# Nanobody substitutions at an exposed strand of dihydrolipoamide acyltransferase

An aspartate flanked by two isoleucines marked the centre of the site, on a strand that offered both its backbone and its side chains to a binder. The target was dihydrolipoamide acyltransferase from Pseudomonadota, and the binder was a 123-residue nanobody. All complexes were modelled, so structures and binding outcomes alike were predictions rather than measurements.

Target sequence: MELRIPQSGDAVTEVQLVEWHVADGAEVKEGDVVYSIESEKAVIDIEAPAAGKVKIIEQAGAFLAIGHLVGSVA

Starting nanobody: QVQLVESGGGVVQPGRSLRLSCAASGFTVYGASMGWYRQAPGKQRELVASIRRGSDITNYADSVKGRFTISRDNSKNTMYLQMNSLKPEDTAVYYCAREAGYVGDEDGLKFYWGQGTQVTVSS

The predicted pose of the binder on its target:
């Protein structure tokens, strides 16, 4: 399953990926917090949509458009 | 089941203080990114303050910087908003939120919200 930057507000076109909470290759369960974004001064925790291993593609600190691929859970 | 219950709202005079509480159940407040939001009549809900999971890192709307302080008490599993030097423009329903969710097939994020508590600042 792909991990992509979600739409967080109507006018938001770009967010910062602020932190990964798991290591590359880590096993996660559905609902585990995987990474966080900052959008409009709020930090939002993004949860795993399914159990599996995380593959990290984008590094923390990056400013990324909505829909940008940041990783996967397989 | 995630639940958030706000309390501490009321009617106060300008310049006074209030402290809002958000009692959480179904998760630990330290383990979640959380925030306070407010909505005045006829306006959109806006972020007031946020606190990042697992840290003391906070952020504030420009209109409340220096007057409001977000905090947590992990032993009571409760988040707070200390509101000092209140102004009539702070009048709103205040909501606490757990700022979490996942990207599904179609929609964006679905936060967890409390019911809200009214704060009214008037002379």
């Amino acid at each position: 399953m792909e991990l992509r930057i979600p739409q967080s507000g109507d006018a938001v076109t770009e967010v910062q990926l602020v932190e990964w909470h798991v290591a590359d290759g880590a096993e996660v369960k559905e609902g585990d917090v995987v990474y966080s974004i900052e959008s409009e001064k709020a930090v939002i925790d993004i949860e795993a949509p399914a159990a599996g291993k995380v593959k990290i593609i984008e590094q923390a600190g990056a400013f990324l458009a909505i829909g940008h691929l940041v990783g996967s859970v397989a | 089941q995630v639940q958030l219950v706000e309390s501490g709202g009321g009617v106060v005079q300008p310049g006074r203080s209030l402290r809002l509480s958000c009692a959480a159940s179904g998760f630990t407040v330290y383990g979640a990114s959380m925030g306070w939001y407010r909505q005045a009549p006829g306006k959109q809900r806006e972020l007031v303050a946020s606190i990042r999971r697992g840290s003391d890192i906070t952020n504030y709307a420009d209109s409340v910087k220096g007057r409001f302080t977000i905090s947590r008490d992990n032993s009571k599993n409760t988040m707070y908003l200390q509101m000092n030097s209140l102004k009539p423009e702070d009048t709103a329903v205040y909501y606490c939120a757990r700022e979490a969710g996942y990207v599904g097939d179609e929609d964006g994020l679905k936060f967890y919200w409390g019911q809200g508590t009214q704060v009214t600042v008037s002379s």

Numbering ran sequentially along each chain, without an antibody scheme. At the start, the central aspartate, target Asp45, formed hydrogen bonds with binder Ser33 in CDR1 and a salt bridge with binder Arg53 in CDR2. The CDR3 backbone paired with target Asp45 and Glu47, while CDR3 side chains covered target Pro6, Ile44 and Ile46. CDR2 and framework residues surrounded target Lys41. Each design was made from, and compared with, the best one so far, called the working design.

(1) Calculations indicated that G101L, in CDR3, disfavored complex formation. The glycine had made backbone hydrogen bonds with target Asp45 and Glu47, and the variant could not be placed reliably on the target. Such close pairing of backbones may have left little room for a side chain. Glycine was retained.

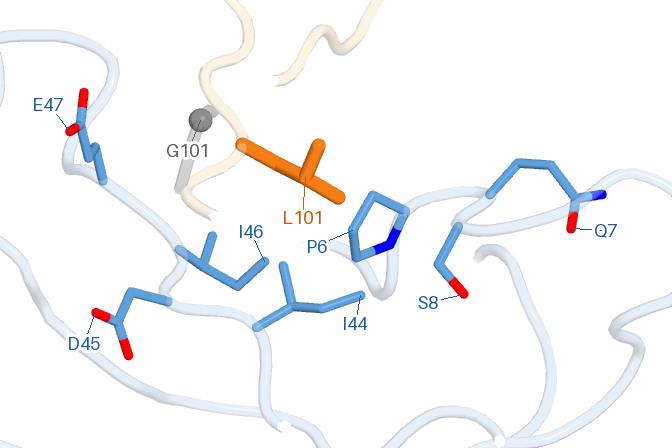
G101L near target Asp45 and Glu47, with the old residue in gray, the new side chain in orange and target residues in blue. These views use one predicted model apiece and draw its polar contacts as dashes; the text counts only contacts that most of the models share.

(2) The predicted outcome of S50T with R52W, both in CDR2, was a loss of binding. The serine had hydrogen-bonded to the backbone of target Lys41, and the arginine had rested against target Val43. No dependable complex emerged, and the pair was dropped. Added bulk was a plausible cause, but neither substitution could be singled out.

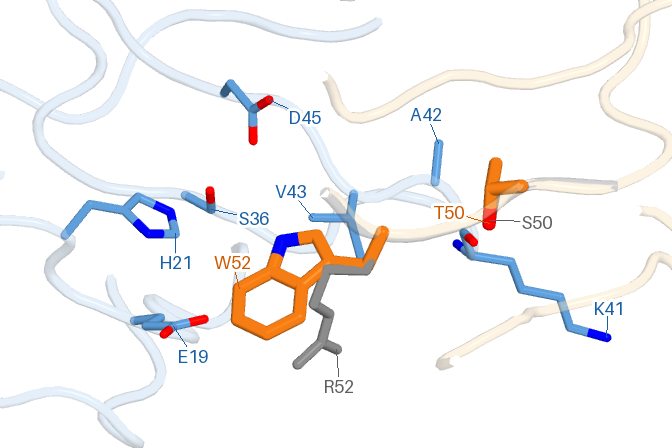
S50T and R52W, overlaid on the earlier pose, near target Glu19, Lys41 and Val43.

(3) Against the working design, E99F in CDR3 likely tied on predicted binding. Phenylalanine preserved the glutamate's contact with target Ile44 and its backbone bond to Asp45, and also reached target Ala42 and Val43. The broader contact brought no clear benefit, so glutamate stayed.

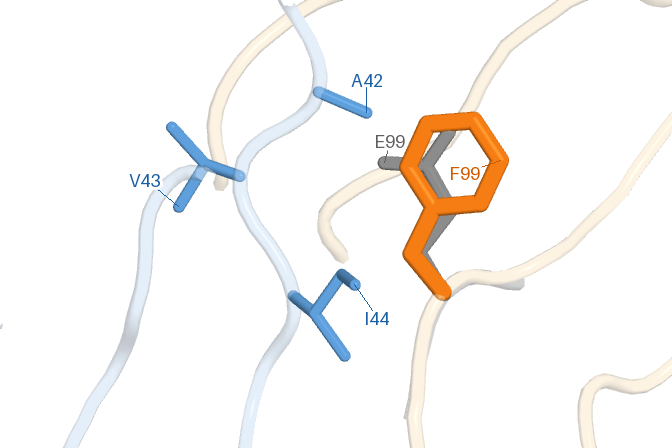
E99F beside target Ala42, Val43 and Ile44.

(4) Engineering S33M into CDR1 was expected to give the target a looser partner. Serine had touched target Val43 and bonded to Asp45 through both backbone and side chain. Methionine, longer and lacking a hydroxyl, probably fitted this spot poorly. It gave no convincing binding geometry and was discarded.

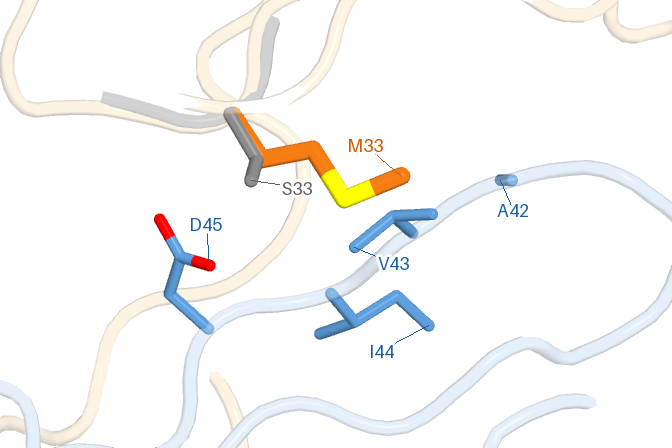
S33M, overlaid on the earlier pose, near target Val43 and Asp45.

(5) S33V was classified by the modelling as affinity-reducing, and serine was again retained. Although smaller than methionine, valine also left the binder's placement uncertain. This suggested that the hydroxyl bond to target Asp45 mattered, though branching could also have caused crowding.

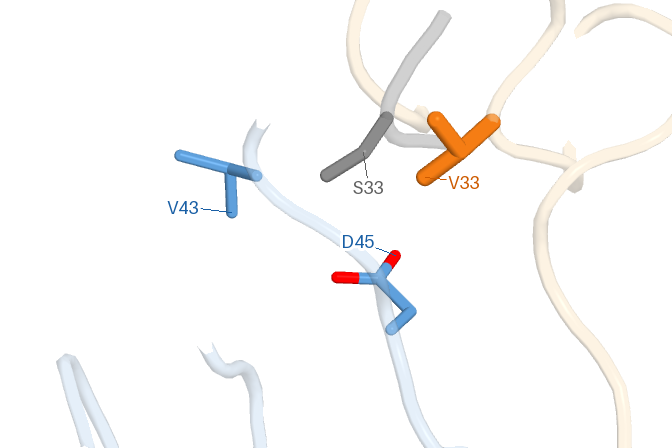
S33V beside target Val43 and Asp45.

(6) In silico, affinity declined with A32Y in CDR1 and L109M in CDR3. The alanine had only grazed target Asp45, whereas the leucine had covered target Pro6, Ile44 and Ile46. Without a trustworthy model of the complex, the loss could not be assigned to either substitution. Neither was kept.

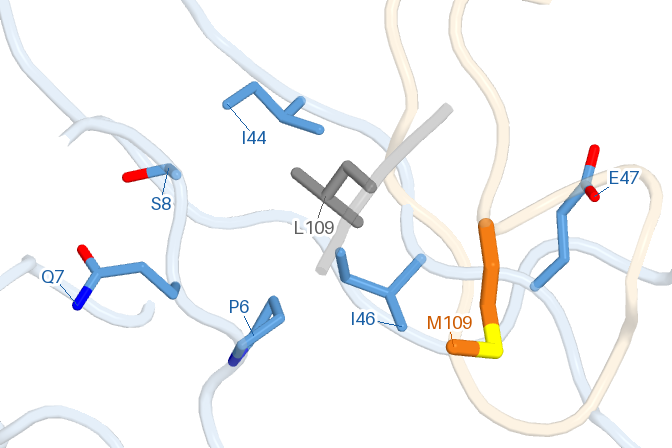
L109M, overlaid on the earlier pose, near target Pro6, Ile44 and Ile46.

(7) Calculations indicated that S33F with L109F disfavored binding. Aromatic rings replaced both the serine bonded to target Asp45 and the leucine on the hydrophobic patch, and no reliable arrangement resulted. The loss agreed with the earlier results at binder position 33, although L109F may have contributed. The starting sequence remained the working design.

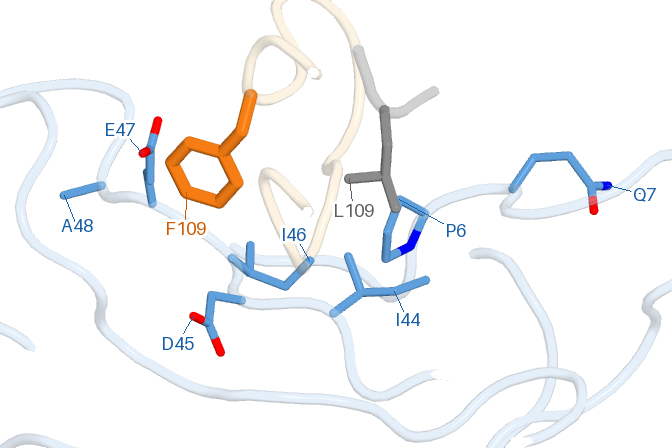
L109F, overlaid on the earlier pose, near target Pro6, Ile44 and Ile46.

(8) The predicted outcome of E99L for target engagement was a large improvement. Like glutamate, leucine lay against target Ile44 and paired with the Asp45 backbone. Binder Ser50 gained contact with target Ala42, as it had with E99F, while binder Arg53 stopped packing against target His21. Leucine plausibly removed an unfavorable charge beside a nonpolar residue on an acidic strand. Because phenylalanine had only tied, size or shape apparently mattered too. E99L entered the working design.

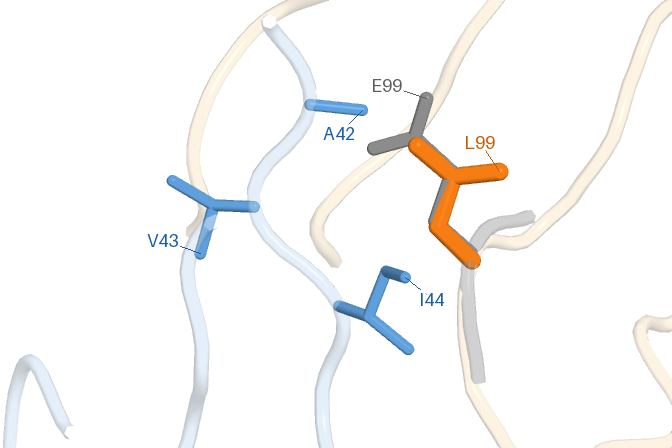
E99L beside target Ala42, Val43 and Ile44.

(9) Against the new working design, G101N likely lost on predicted binding by a wide margin. As with leucine, no credible complex replaced the one in which glycine paired with target Asp45 and Glu47. Losses with both polar and nonpolar residues pointed to a need for glycine's small size or backbone freedom, and it was kept.

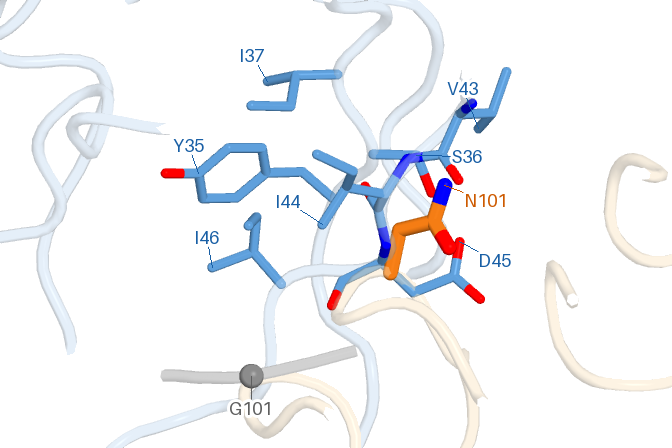
G101N, overlaid on the earlier pose, near target Tyr35, Asp45 and Ile46.

(10) With N59W in CDR2, the nanobody was expected to be a looser partner. Tryptophan still touched target Lys41 but lacked the asparagine's hydrogen bond to its backbone. Binder Leu47 and Tyr60 also lost contacts with that lysine, suggesting that the large ring disturbed its neighbours. Asparagine stayed.

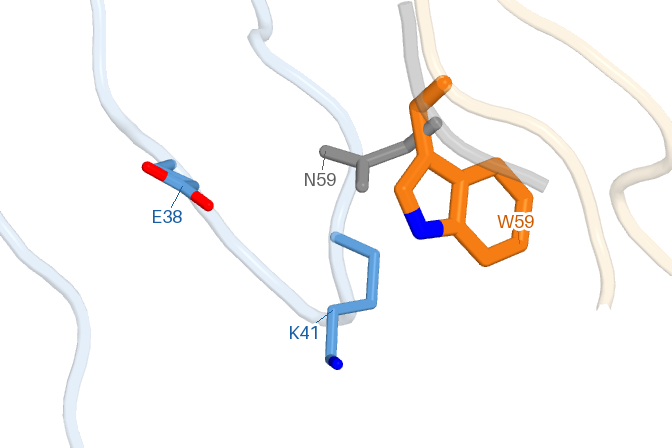
N59W beside target Glu38 and Lys41.

(11) V103A, in CDR3, was computationally classified as affinity-enhancing and was carried forward. Valine had packed against target Pro6, whereas alanine only brushed that residue and its surroundings. The adjacent binder Tyr102 gained contact with target Ala48, so the smaller side chain may have let the loop settle more favorably.

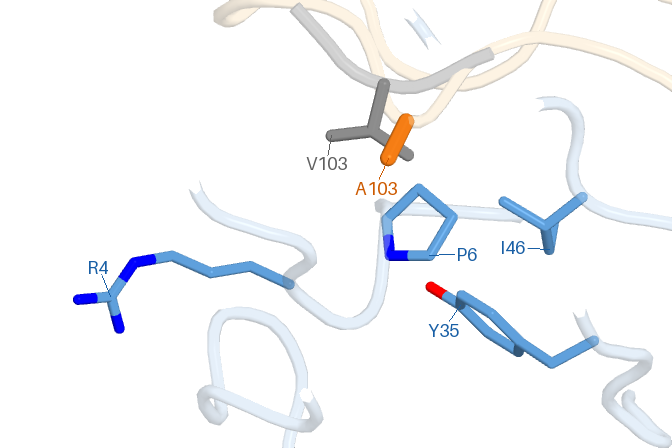
V103A near target Arg4, Pro6, Tyr35 and Ile46.

(12) In silico, the affinity of the CDR3 variant F111Q fell far below that of the working design. Phenylalanine had lain against target Ile44, but glutamine found no lasting contact, and binder Ser50 and Asn59 lost interactions with target Lys41. Nonpolar cover over the isoleucine therefore appeared to support the wider interface. Phenylalanine was retained.

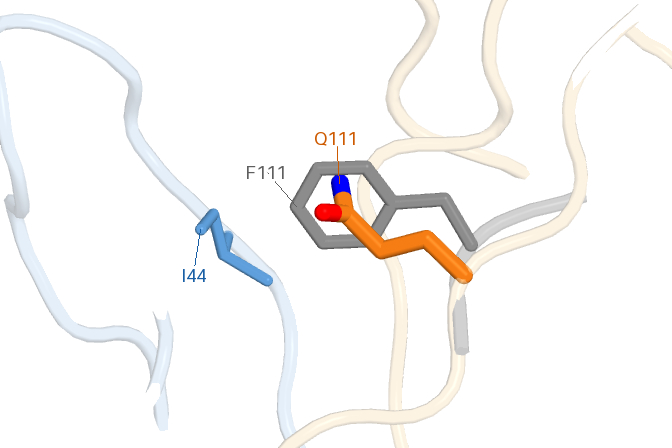
F111Q beside target Ile44.

(13) Calculations indicated that S33A disfavored complex formation. Alanine kept the backbone bond to target Asp45 but lost the side-chain bond and the contact with target Val43. Gains elsewhere, at target His21 and Glu47, did not compensate. Serine stayed, and bulk alone now seemed an unlikely explanation for the losses at this position.

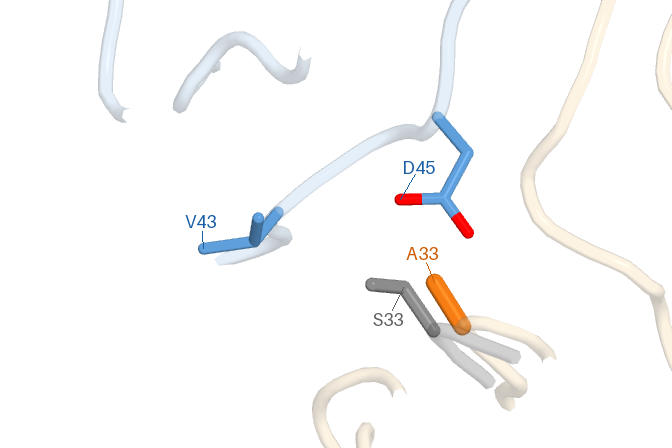
S33A beside target Val43 and Asp45.

(14) The predicted outcome of A32S with L109I was essentially no change in binding. Serine, like alanine, only grazed target Asp45. Isoleucine kept the leucine's contacts with target Pro6 and Ile44 and its backbone bond to Gln7, but no longer reached target Ser8 or Ile46. The pair was not adopted.

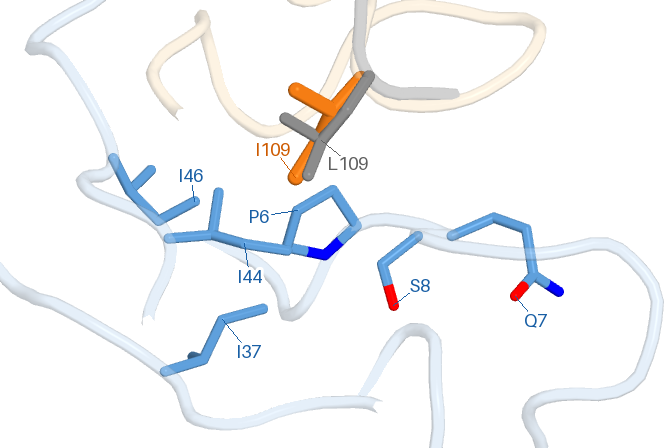
L109I near target Pro6, Gln7, Ser8, Ile44 and Ile46.

(15) Against the working design, I57Y with L109I likely won on predicted binding, and both were kept. In CDR2, Ile57 had made no persistent contact, whereas tyrosine hydrogen-bonded to target Glu38 and packed against it and Val43. Binder Ile109 retained only the contact with target Pro6 and the backbone bond to Gln7. Together with design 14, this pointed to the tyrosine as the source of the gain, although it was never tested alone.

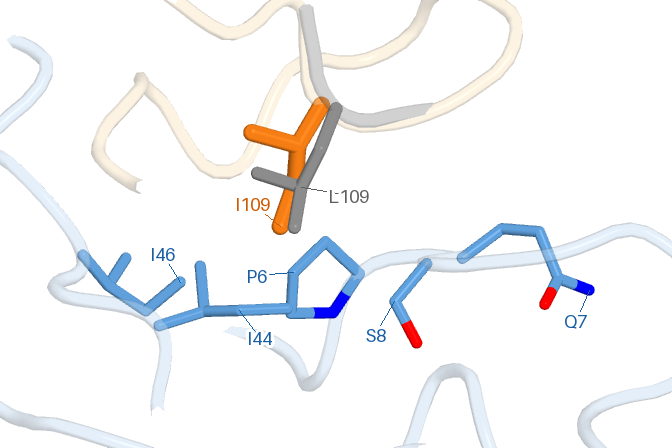
L109I beside target Pro6, Gln7, Ile44 and Ile46.

(16) Introducing I109Q was expected to make the nanobody a much looser partner, and isoleucine was retained. Glutamine lost the backbone bond to target Gln7 and only skimmed target Arg4, Pro6 and Ile46. The binder shifted, and its Ala100 and Tyr102 lost contacts, suggesting that a nonpolar residue here helped anchor CDR3.

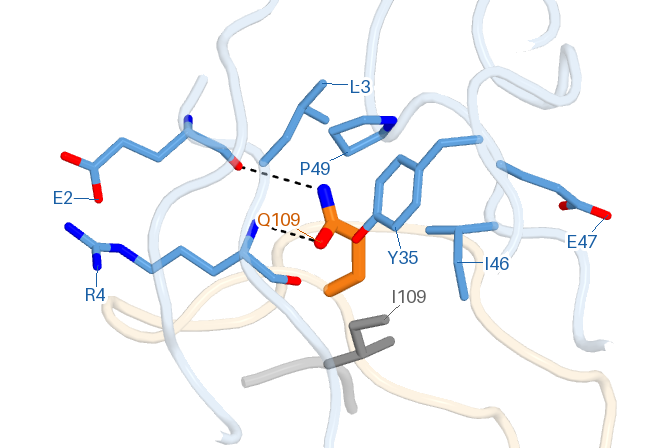
I109Q, with the earlier binder overlaid on the new pose, near target Arg4, Tyr35 and Ile46.

The best design overall was design 15, which carried I57Y, E99L, V103A and L109I. Its interface was modelled with confidence, and its predicted binding was far better than that of the start.

Final nanobody: QVQLVESGGGVVQPGRSLRLSCAASGFTVYGASMGWYRQAPGKQRELVASIRRGSDYTNYADSVKGRFTISRDNSKNTMYLQMNSLKPEDTAVYYCARLAGYAGDEDGIKFYWGQGTQVTVSS

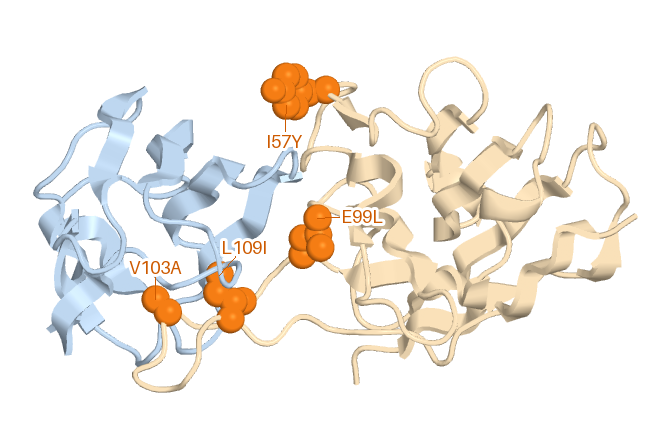
The final complex, with the target in pale blue, the binder in pale orange and the side chains that differ from the start as orange spheres.

Overall, the predictions favored a binder that paired its CDR3 backbone with target Asp45 and Glu47 and covered the adjacent nonpolar surface. On the binder, this meant glycine at 101, leucine at 99 and phenylalanine at 111 over target Ile44, and leucine or isoleucine at 109 against target Pro6, with alanine preferred to valine at 103. Polar residues were favored where they had specific partners: binder Ser33 with target Asp45, binder Asn59 with the target Lys41 backbone, and probably binder Tyr57 with target Glu38. The predictions argued against replacing binder Ser33 or Gly101, leaving glutamate at 99, placing a bulky ring at 59, or putting a polar residue such as glutamine at 109 or 111.